Residue-level changes in a three-digit-free minibinder against a Bacillota DNA and RNA helicase

Target, a DNA and RNA helicase from Bacillota (possibly one domain of it): MFINKFPNFKRGNILKREMLENLRDYPRDFLNIYFKDNSDGIISGADIKIKDKYIYINEGIIKFKGVIYILNKEKKVEYFTTEEDVLIKIKIFNKQETNDFTVYDSEVFIDQEIELKGNELELGRFKLREGAKLRAEYKDFADYSTEYNVINRINVKYSGIENPTISPVIIKSFAKILISNSQDNLDINFAMQCLNSKIVNRIVITSYLENRLKLNKENYNNEEIYKYLKLIAKKLQGAEDDIKVKRRRTDKIIVD
Starting binder, an 81-residue minibinder: SIRFEDLSEEERRELLEALLKMAWFFYFQRDKDDPEIRETLRRLNERVENGELNEEVLEEIIEAYERLGAGGFLAAIFGIN

Co-folded model of the target and the binder:
């Protein structure tokens, strides 16, 4: 039963001894049940922003090895030019363990090693040329995979039901292209699902791709999913450009 | 029964940190971003980290729960029916 009551706390409020016990057990148990069917990965937040010479990772919720971690503090890391791709990683480790609770800590760092250790998650990757500014904002759908000076989040694992999924930012950007450029019922239906959900489960995305492109693959990694989405977006936007080019040529050919 | 001010420093920190952790959970359940609430939670986190472990901070955290619509969770924690 859902009860909407607010404690009326004033100075000198009397606390029940059981409250400390409830604070140790109830949140852990609640979160485990609430996210029981979620895969590992980013549940919410942990967005990236760039300010000055720092990469900031915002507050968020992640599931890692079956445990729910609430990141309640913005993290920052300094970045530099690179020769190859580098990964923005978060490492989670236990800081202290008692009979009552486990205190965790996390570290955000940039690593030339593209392999993830057992306690690491990728938050993005980039190459940065000397003299350029790093950005985490995207000009169009193809820009999510721009090689230089843009943080690539395509391979970031997001939490979905039973299986990890791709970034909601990427999939919602694609959905907006569908709404703006397609009258196909499958495209519109998929776009509406994407825009009305915080996270779009992997099976919804792959089912769309299989039907839209008549694919026979069993498994798709995040890069493959993005490539297919980009192909569809390019075709929809290219068809519009072709129409404009043909119209323009017709107008210009009329000469005496 | 015990007053908040009678708790040890460690117990006060534990309580405030646990409440703030779940306040962030409820913040992320909202459909709409609210920069004002987000900044309030950030400031409260900073105050607790800096050792402000007093009833004023507790009261502000409880107000944040009300703004988040999370009174039911708070009632469960405090054993209010």
């Amino acid at each position: 039963m859902f009860i909407n009551k607010f404690p009326n706390f004033k100075r000198g409020n009397i606390l029940k001894r059981e409250m400390l016990e409830n604070l140790r057990d109830y949140p852990r148990d609640f979160l485990n049940i609430y996210f029981k069917d979620n895969s590992d990965g980013i549940i919410s937040g942990a967005d990236i922003k760039i300010k000055d010479k720092y990469i900031y990772i915002n507050e968020g919720i992640i599931k890692f090895k079956g445990v729910i971690y609430i990141l309640n503090k913005e993290k920052k890391v300094e970045y530099f030019t690179t020769e190859e791709d580098v990964l923005i990683k978060i490492k989670i480790f236990n800081k202290q363990e008692t009979n009552d609770f486990t205190v965790y800590d996390s570290e955000v760092f940039i690593d030339q090693e593209i392999e993830l250790k057992g306690n690491e998650l990728e938050l993005g990757r980039f190459k940065l040329r000397e003299g350029a500014k790093l950005r985490a904002e995207y000009k169009d759908f193809a820009d999510y995979s721009t090689e230089y000076n843009v943080i690539n989040r395509i391979n970031v694992k997001y939490s979905g039901i039973e299986n990890p999924t791709i970034s909601p930012v990427i999939i919602k950007s694609f959905a907006k292209i569908l709404i703006s450029n397609s009258q196909d019922n499958l495209d519109i239906n998929f776009a509406m699902q994407c825009l009305n959900s915080k996270i779009v489960n992997r099976i919804v995305i792959t089912s769309y791709l299989e039907n839209r492109l008549k694919l026979n693959k069993e498994n798709y990694n995040n890069e493959e999913i993005y490539k297919y989405l980009k192909l569809i977006a390019k075709k929809l936007q290219g068809a519009e450009d072709d129409i404009k080019v043909k119209r323009r040529r017709t107008d210009k050919i009329i000469v005496d | 029964s015990i007053r908040f001010e009678d708790l040890s420093e460690e117990e006060r920190r534990e309580l405030l940190e646990a409440l703030l952790k779940m306040a962030w959970f409820f913040y992320f359940q909202r459909d709409k971003d609210d920069p004002e609430i987000r900044e309030t939670l950030r400031r409260l986190n900073e105050r607790v980290e800096n050792g402000e472990l007093n009833e004023e901070v507790l009261e502000e955290i409880i107000e944040a729960y009300e703004r988040l619509g999370a009174g039911g969770f708070l009632a469960a924690i405090f054993g209010i029916n």

Structures and outcomes alike are computed predictions, not laboratory measurements, and whether any of these designs binds is unknown.

The modelled site centers on a target helix running from Met19 to Phe35. Its exposed side chains are largely greasy: Leu20, Leu23, Tyr26, Pro27, Phe30, Leu31, Tyr34 and Phe35. Strand residues Ser44, Ile61 and Ile70 flank one end, and loop residues Phe6, Pro7, Phe9 and Leu15 flank the other. Charged residues, among them Arg24, Glu59, Lys73 and Lys198, sit around the rim.

The starting binder lays its first helix along this surface. Its Leu15, Leu19, Met22 and Phe25 pack on the target helix, and Phe28 reaches the strands. The fourth helix adds Phe73, Ile77 and Phe78. Around the edge, the binder's Glu14 pairs with Arg24, Arg38 with Glu59, and Glu49 with Lys73. Each design below changes three residues of the incumbent, the best design so far.

1. Variant I2K/M22W/F25I is predicted to behave as a badly compromised binder, and the starting design remains the incumbent. Before the change, the binder's Ile2, in the N-terminal loop, shares a backbone-to-backbone hydrogen bond with Leu15. In helix 1, Met22 packs on Pro27, Phe30 and Leu31, and Phe25 on Phe30, Leu31, Tyr34 and Phe35. The model places none of the three replacements with confidence, so there are no new contacts to interpret, and the mutations cannot be told apart.

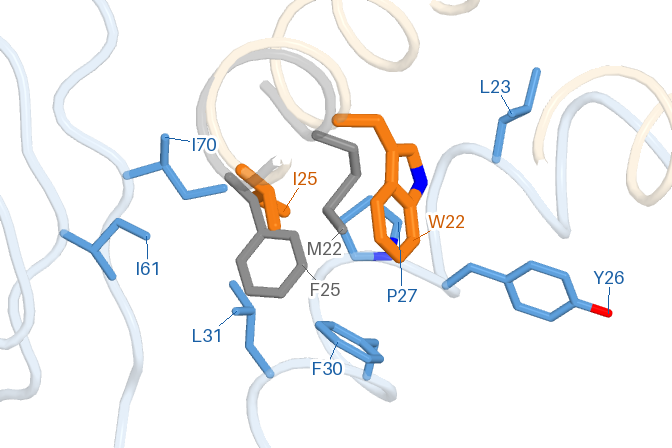
Close-up of F25I and M22W, with the old side chains gray, the new ones orange and the target's Leu23, Tyr26, Pro27, Phe30, Leu31, Ile61 and Ile70 blue. Throughout, dashed lines are the polar contacts of just the one model drawn; a bond that most other predictions lack is treated as absent in the text.

2. For the E14L/R30E/F78L variant, predicted affinity for the target falls relative to the incumbent, which is retained. In helix 1, Glu14 gives up its salt bridge with the target's Arg24, and Leu14 packs on Phe101 instead. At the end of that helix, residue 30 loses its backbone hydrogen bond to Lys198, and Glu30 finds no steady partner. In helix 4, Phe78 packs on Pro7, Phe9 and Met19, whereas Leu78 makes only light contact with Leu15, Lys16 and Met19. The lost charge pair may contribute, but the three effects are not separated.

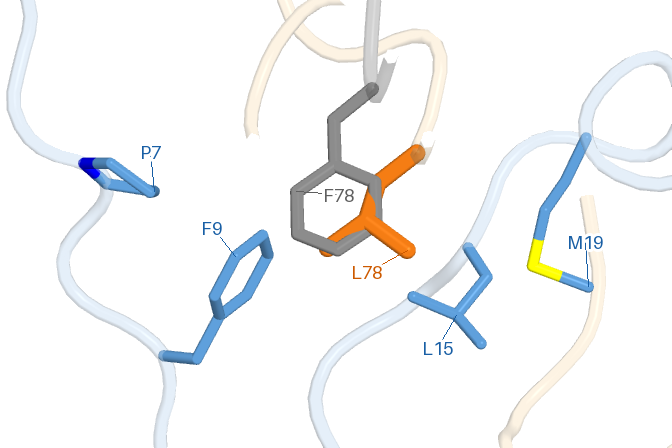
Close-up of F78L with the target's Pro7, Phe9, Leu15 and Met19.

3. Here is what F25L/E59G/I77M is predicted to do to this binder: it lowers affinity by a large margin, and the incumbent stands. Leu25 keeps Phe30, Leu31 and Phe35 but loses Tyr34. In helix 3, Glu59 only grazes Phe9 and Lys10, and Gly59 has no steady contact. In helix 4, Met77 still packs on Leu23, Tyr26 and Pro27 but drops Asn22, including the backbone hydrogen bond to it. The smaller, non-aromatic side chain at position 25 plausibly fills its pocket less well, though the size of the drop exceeds what these contacts explain.

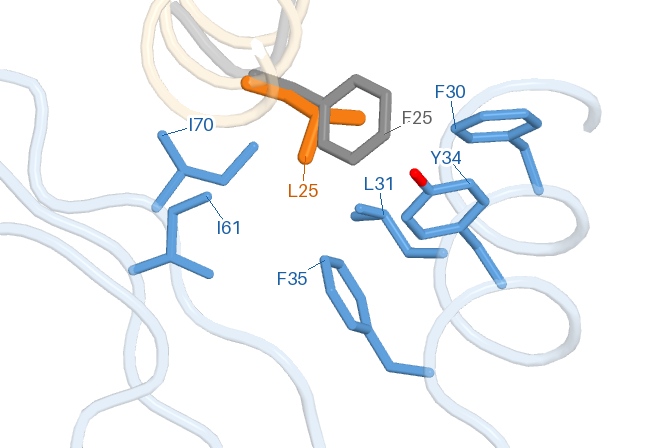
Close-up of F25L with the target's Phe30, Leu31, Tyr34, Phe35, Ile61 and Ile70.

4. Binding with F28L/D33R/A76R is predicted to improve, and this design becomes the incumbent. Near the end of helix 1, Phe28 packs on Ser44, Gly45, Glu59, Gly60 and Ile61, with a backbone hydrogen bond to Lys198. Leu28 keeps Glu59, Gly60 and Ile61, and its backbone now bonds to Ser44. In the following loop, Asp33 has no steady partner, while Arg33 hydrogen-bonds to Ser44. In helix 4, Arg76 still packs on Tyr26, as Ala76 does, and adds a backbone hydrogen bond to Asn22. The new polar contacts may help, but no single mutation can be credited.

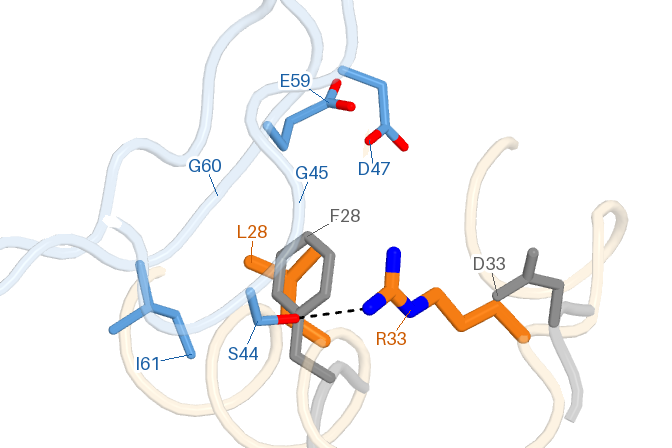
Close-up of F28L and D33R with the target's Ser44, Gly45, Asp47, Glu59, Gly60 and Ile61.

5. Variant S1Y/E11M/F73I is predicted to behave as a badly compromised binder, and the incumbent stays. At the N-terminus, Ser1 only brushes the target, whereas Tyr1 packs on Ile14 and Lys16 and hydrogen-bonds to Lys16. In helix 1, Glu11 packs on Leu20, but Met11 has no steady contact. In helix 4, Phe73 packs on Tyr26, Pro27 and Phe30, and Ile73 keeps only Tyr26. Losing the aromatic ring at position 73 is a reasonable suspect, because the gain at Tyr1 does not rescue the design.

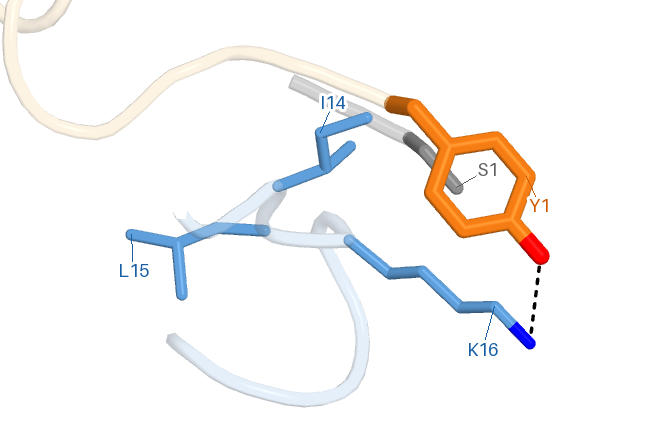
Close-up of S1Y with the target's Ile14, Leu15 and Lys16.

6. For the L7F/E11Q/E14F variant, predicted affinity for the target rises relative to the incumbent, and this design replaces it. In the N-terminal loop, Leu7 makes light contact with Leu15, while Phe7 packs on Leu20. Gln11 packs on Leu20 just as Glu11 does. Phe14 gives up the salt bridge with Arg24 but packs on Leu20, Leu23, Arg24 and Phe101. A large aromatic side chain plausibly suits this greasy stretch, although the three mutations arrive together.

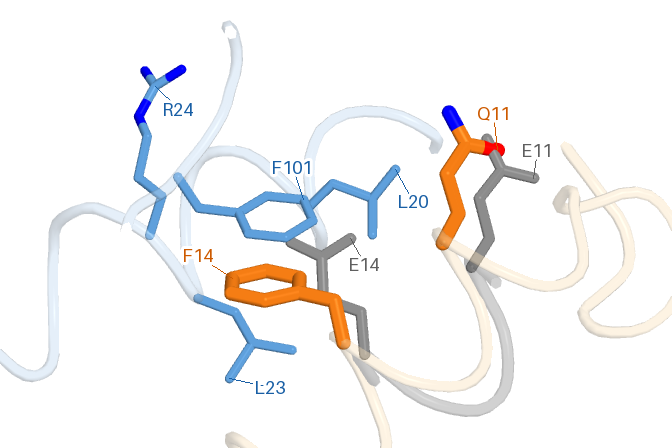
Close-up of E14F and E11Q with the target's Leu20, Leu23, Arg24 and Phe101.

7. Here is what W24A/Q29I/G71D is predicted to do to this binder: it lowers affinity, and the incumbent is kept. In helix 1, Trp24 packs on Glu59 and Asn72, and the much smaller Ala24 retains only Asn72. Ile29 keeps the backbone hydrogen bond to Lys198 but loses the packing of Gln29 on Ile61. At the start of helix 4, Gly71 lightly touches the loop from Asn4 to Pro7, and Asp71 packs on Phe6. The loss of bulk at position 24 may matter, but the design does not isolate it.

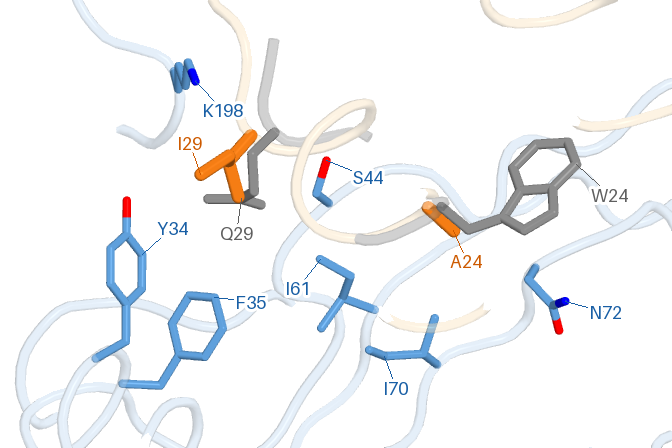
Close-up of Q29I and W24A with the target's Tyr34, Phe35, Ser44, Ile61, Ile70, Asn72 and Lys198.

8. Binding with L15V/Q29M/I77M is predicted to improve, and this design becomes the incumbent. In helix 1, Leu15 packs on Met19, Leu20 and Leu23, and the smaller Val15 keeps only Leu23. Met29 adds Phe35 to the Ile61 packing of Gln29 and retains the backbone hydrogen bond to Lys198. In helix 4, Ile77 gives way to Met77, which packs on Leu23 and Pro27 and forms a backbone-to-backbone hydrogen bond with Leu23. The added greasy contact at position 29 may help; the reduced packing at position 15 does not explain a gain.

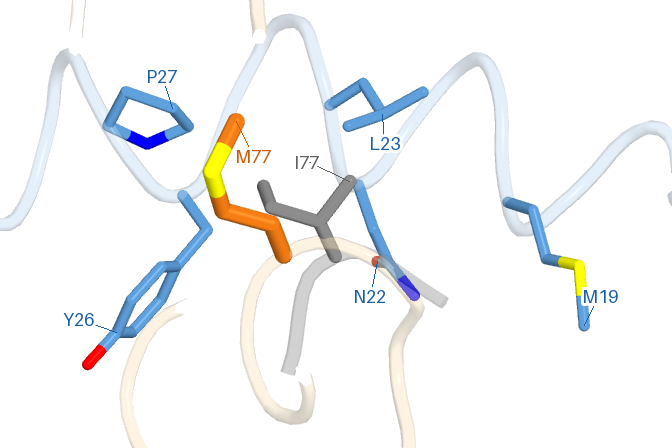
Close-up of I77M with the target's Met19, Asn22, Leu23, Tyr26 and Pro27.

9. Variant I2F/E66V/F78L is predicted to behave as a binder roughly equivalent to the incumbent, which is retained. Phe2 preserves the backbone-to-backbone hydrogen bond with Leu15. In helix 3, Glu66 merely touches Phe6, and Val66 packs on Ile3. Leu78 holds Phe9 and Met19 and adds Phe6. The main contacts survive, which fits the level result.

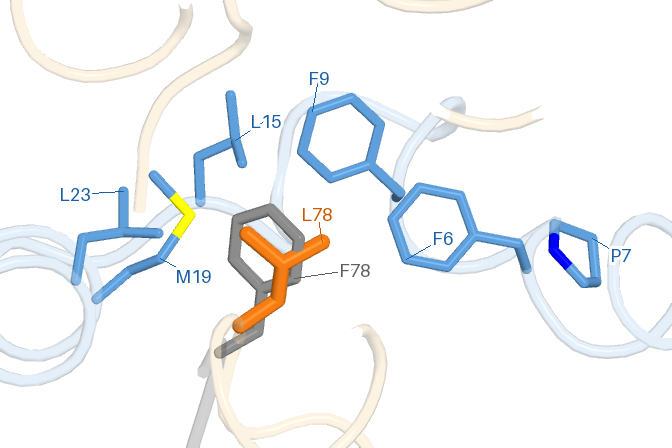
Close-up of F78L with the target's Phe6, Pro7, Phe9, Leu15, Met19 and Leu23.

10. For the Q11E/D31P/F78L variant, predicted affinity for the target stays about level with the incumbent, which is retained. Glu11 keeps its packing on Leu20 and gains a salt bridge with Arg17. In the loop after helix 1, Asp31 forms a salt bridge with Lys198, and Pro31, being uncharged, cannot. Leu78 packs on Phe9 and Met19, as Phe78 does. One charge pair gained and another lost may roughly offset each other.

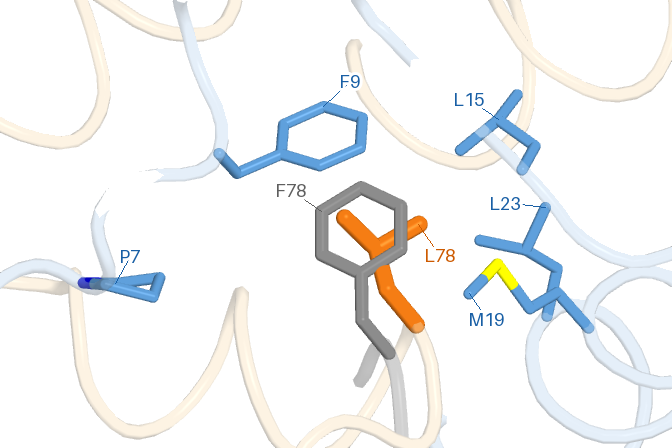
Close-up of F78L with the target's Pro7, Phe9, Leu15, Met19 and Leu23.

11. Here is what F25K/E55N/N81Y is predicted to do to this binder: it lowers affinity by a large margin, and the incumbent stands. Phe25 packs on Phe30, Leu31, Phe35, Ile61 and Ile70, and Lys25 keeps all of these but Phe30. In helix 3, Glu55 packs on Gly12, and Asn55 has no steady contact. At the C-terminus, residue 81 touches the target only lightly in either form. A positive charge among greasy side chains is a likely cost.

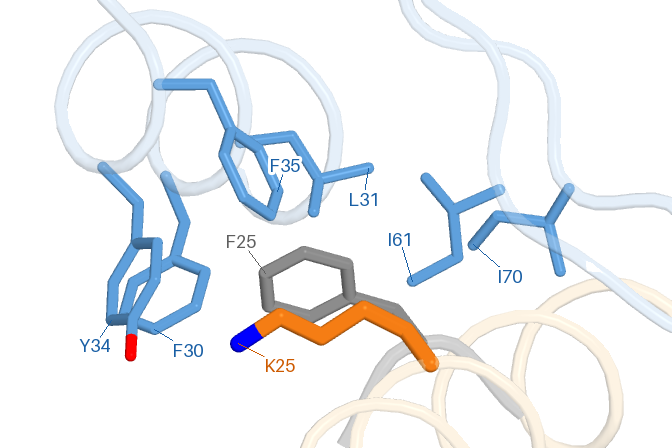
Close-up of F25K with the target's Phe30, Leu31, Tyr34, Phe35, Ile61 and Ile70.

12. Binding with M29Q/E59R/F78M is predicted to hold at about the same level, and the incumbent is unchanged. Gln29 loses Phe35 but keeps Ile61 and the backbone hydrogen bond to Lys198. Glu59 lies lightly against Phe9 and Lys10, and Arg59 has no steady contact. Met78 packs on Phe9 and Met19, as Phe78 does. Most of the original packing remains, consistent with little change.

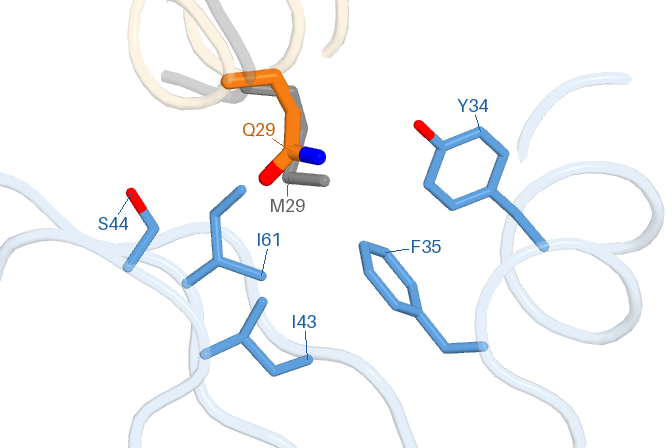
Close-up of M29Q with the target's Tyr34, Phe35, Ile43, Ser44 and Ile61.

13. Variant F7L/E66A/M77I is predicted to behave as a binder roughly equivalent to the incumbent, which stays in place. Phe7 packs on Leu15 and Leu20, and Leu7 only skims them. Ala66 packs on Phe6, which Glu66 barely reaches. Ile77 exchanges the backbone pairing with Leu23 for a backbone hydrogen bond to Asn22, and packs on Met19, Leu23, Tyr26 and Pro27. Broader packing at position 77 may offset the weaker contact at position 7.

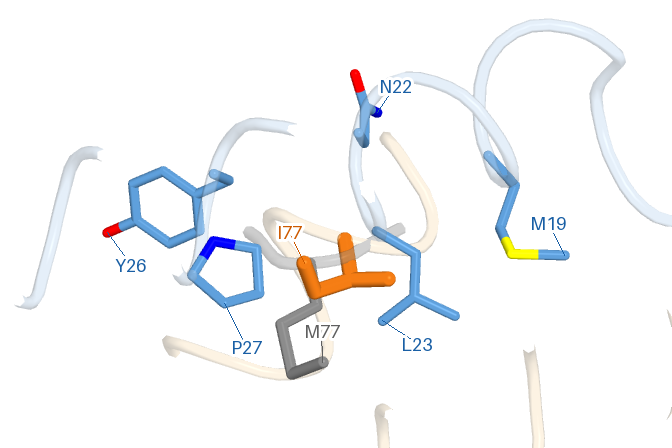
Close-up of M77I with the target's Met19, Asn22, Leu23, Tyr26 and Pro27.

14. For the M29F/F73Y/R76Q variant, predicted affinity for the target falls far below that of the incumbent, which is retained. Phe29 keeps Phe35, Ile61 and the backbone hydrogen bond to Lys198, and adds Tyr34 and Ile43. Tyr73 packs on Tyr26 and Phe30, as Phe73 does, and Gln76 packs on Tyr26, as Arg76 does. The contacts therefore do not explain the fall, and the responsible mutation remains unknown.

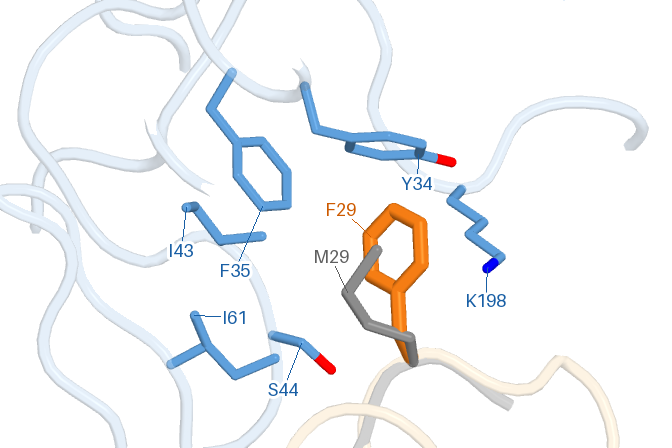
Close-up of M29F with the target's Tyr34, Phe35, Ile43, Ser44, Ile61 and Lys198.

15. Here is what I2E/R33P/I80L is predicted to do to this binder: it keeps affinity about unchanged, and the incumbent stands. Glu2 maintains the backbone-to-backbone hydrogen bond with Leu15. Pro33 loses the hydrogen bond that Arg33 makes to Ser44. In the C-terminal loop, Ile80 packs on Lys5 and Phe6, and Leu80 only grazes Met19. Elsewhere, Asp31 loses its salt bridge with Lys198, while Arg42 gains one with Glu59. The level result suggests that these edge contacts carry limited weight.

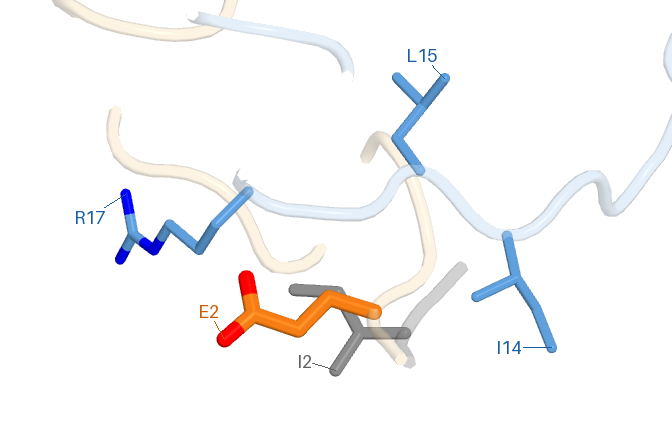
Close-up of I2E with the target's Ile14, Leu15 and Arg17.

The overall best is the eighth design, predicted to be far better than the start. It carries L7F, E11Q, E14F, L15V, F28L, Q29M, D33R, A76R and I77M.

Final binder: SIRFEDFSEEQRRFVLEALLKMAWFFYLMRDKRDPEIRETLRRLNERVENGELNEEVLEEIIEAYERLGAGGFLARMFGIN

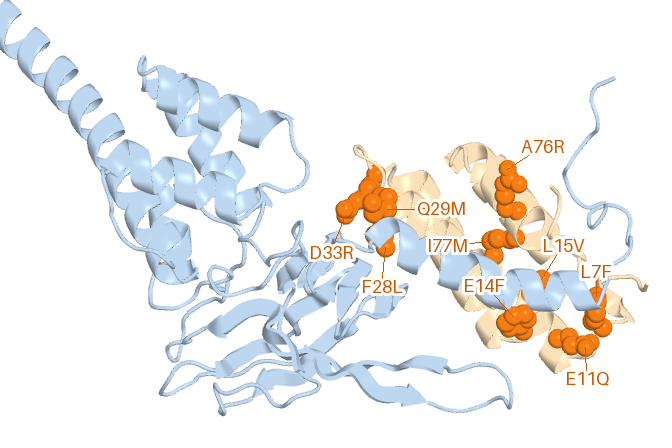
The whole final complex, with the target pale blue, the binder pale orange and the side chains that differ from the start shown as orange spheres.

Taken together, the predictions favor a binder that presents a greasy first helix to the target's Met19 to Phe35 helix. Position 25 is the clearest anchor: Phe is retained, and Ile, Leu and Lys each appear in designs that fall far, though always with other mutations. Position 73 also appears to favor Phe, since designs with Ile or Tyr there drop sharply, again in company. Position 14 accepts Phe against Leu20, Leu23 and Phe101 in an improved design, while Leu appears in a weaker one. Trp24 and Met22 are best left alone on present evidence, each having been tested only once and in combination.

Other positions are more forgiving. Position 78 holds level with Leu or Met in the later designs, and position 77 works with Met or Ile. Position 29 accepts Met or Gln, whereas Ile and Phe occur in designs that lose ground. Position 2 tolerates Phe or Glu while its backbone bond to Leu15 persists, and position 11 accepts Gln or Glu. At the rim, Arg38 and Glu49 complement the target's Glu59 and Lys73, but no design tests them directly. The main things to avoid are charge or lost aromatic bulk at position 25, and the assumption that more contacts always mean a better prediction.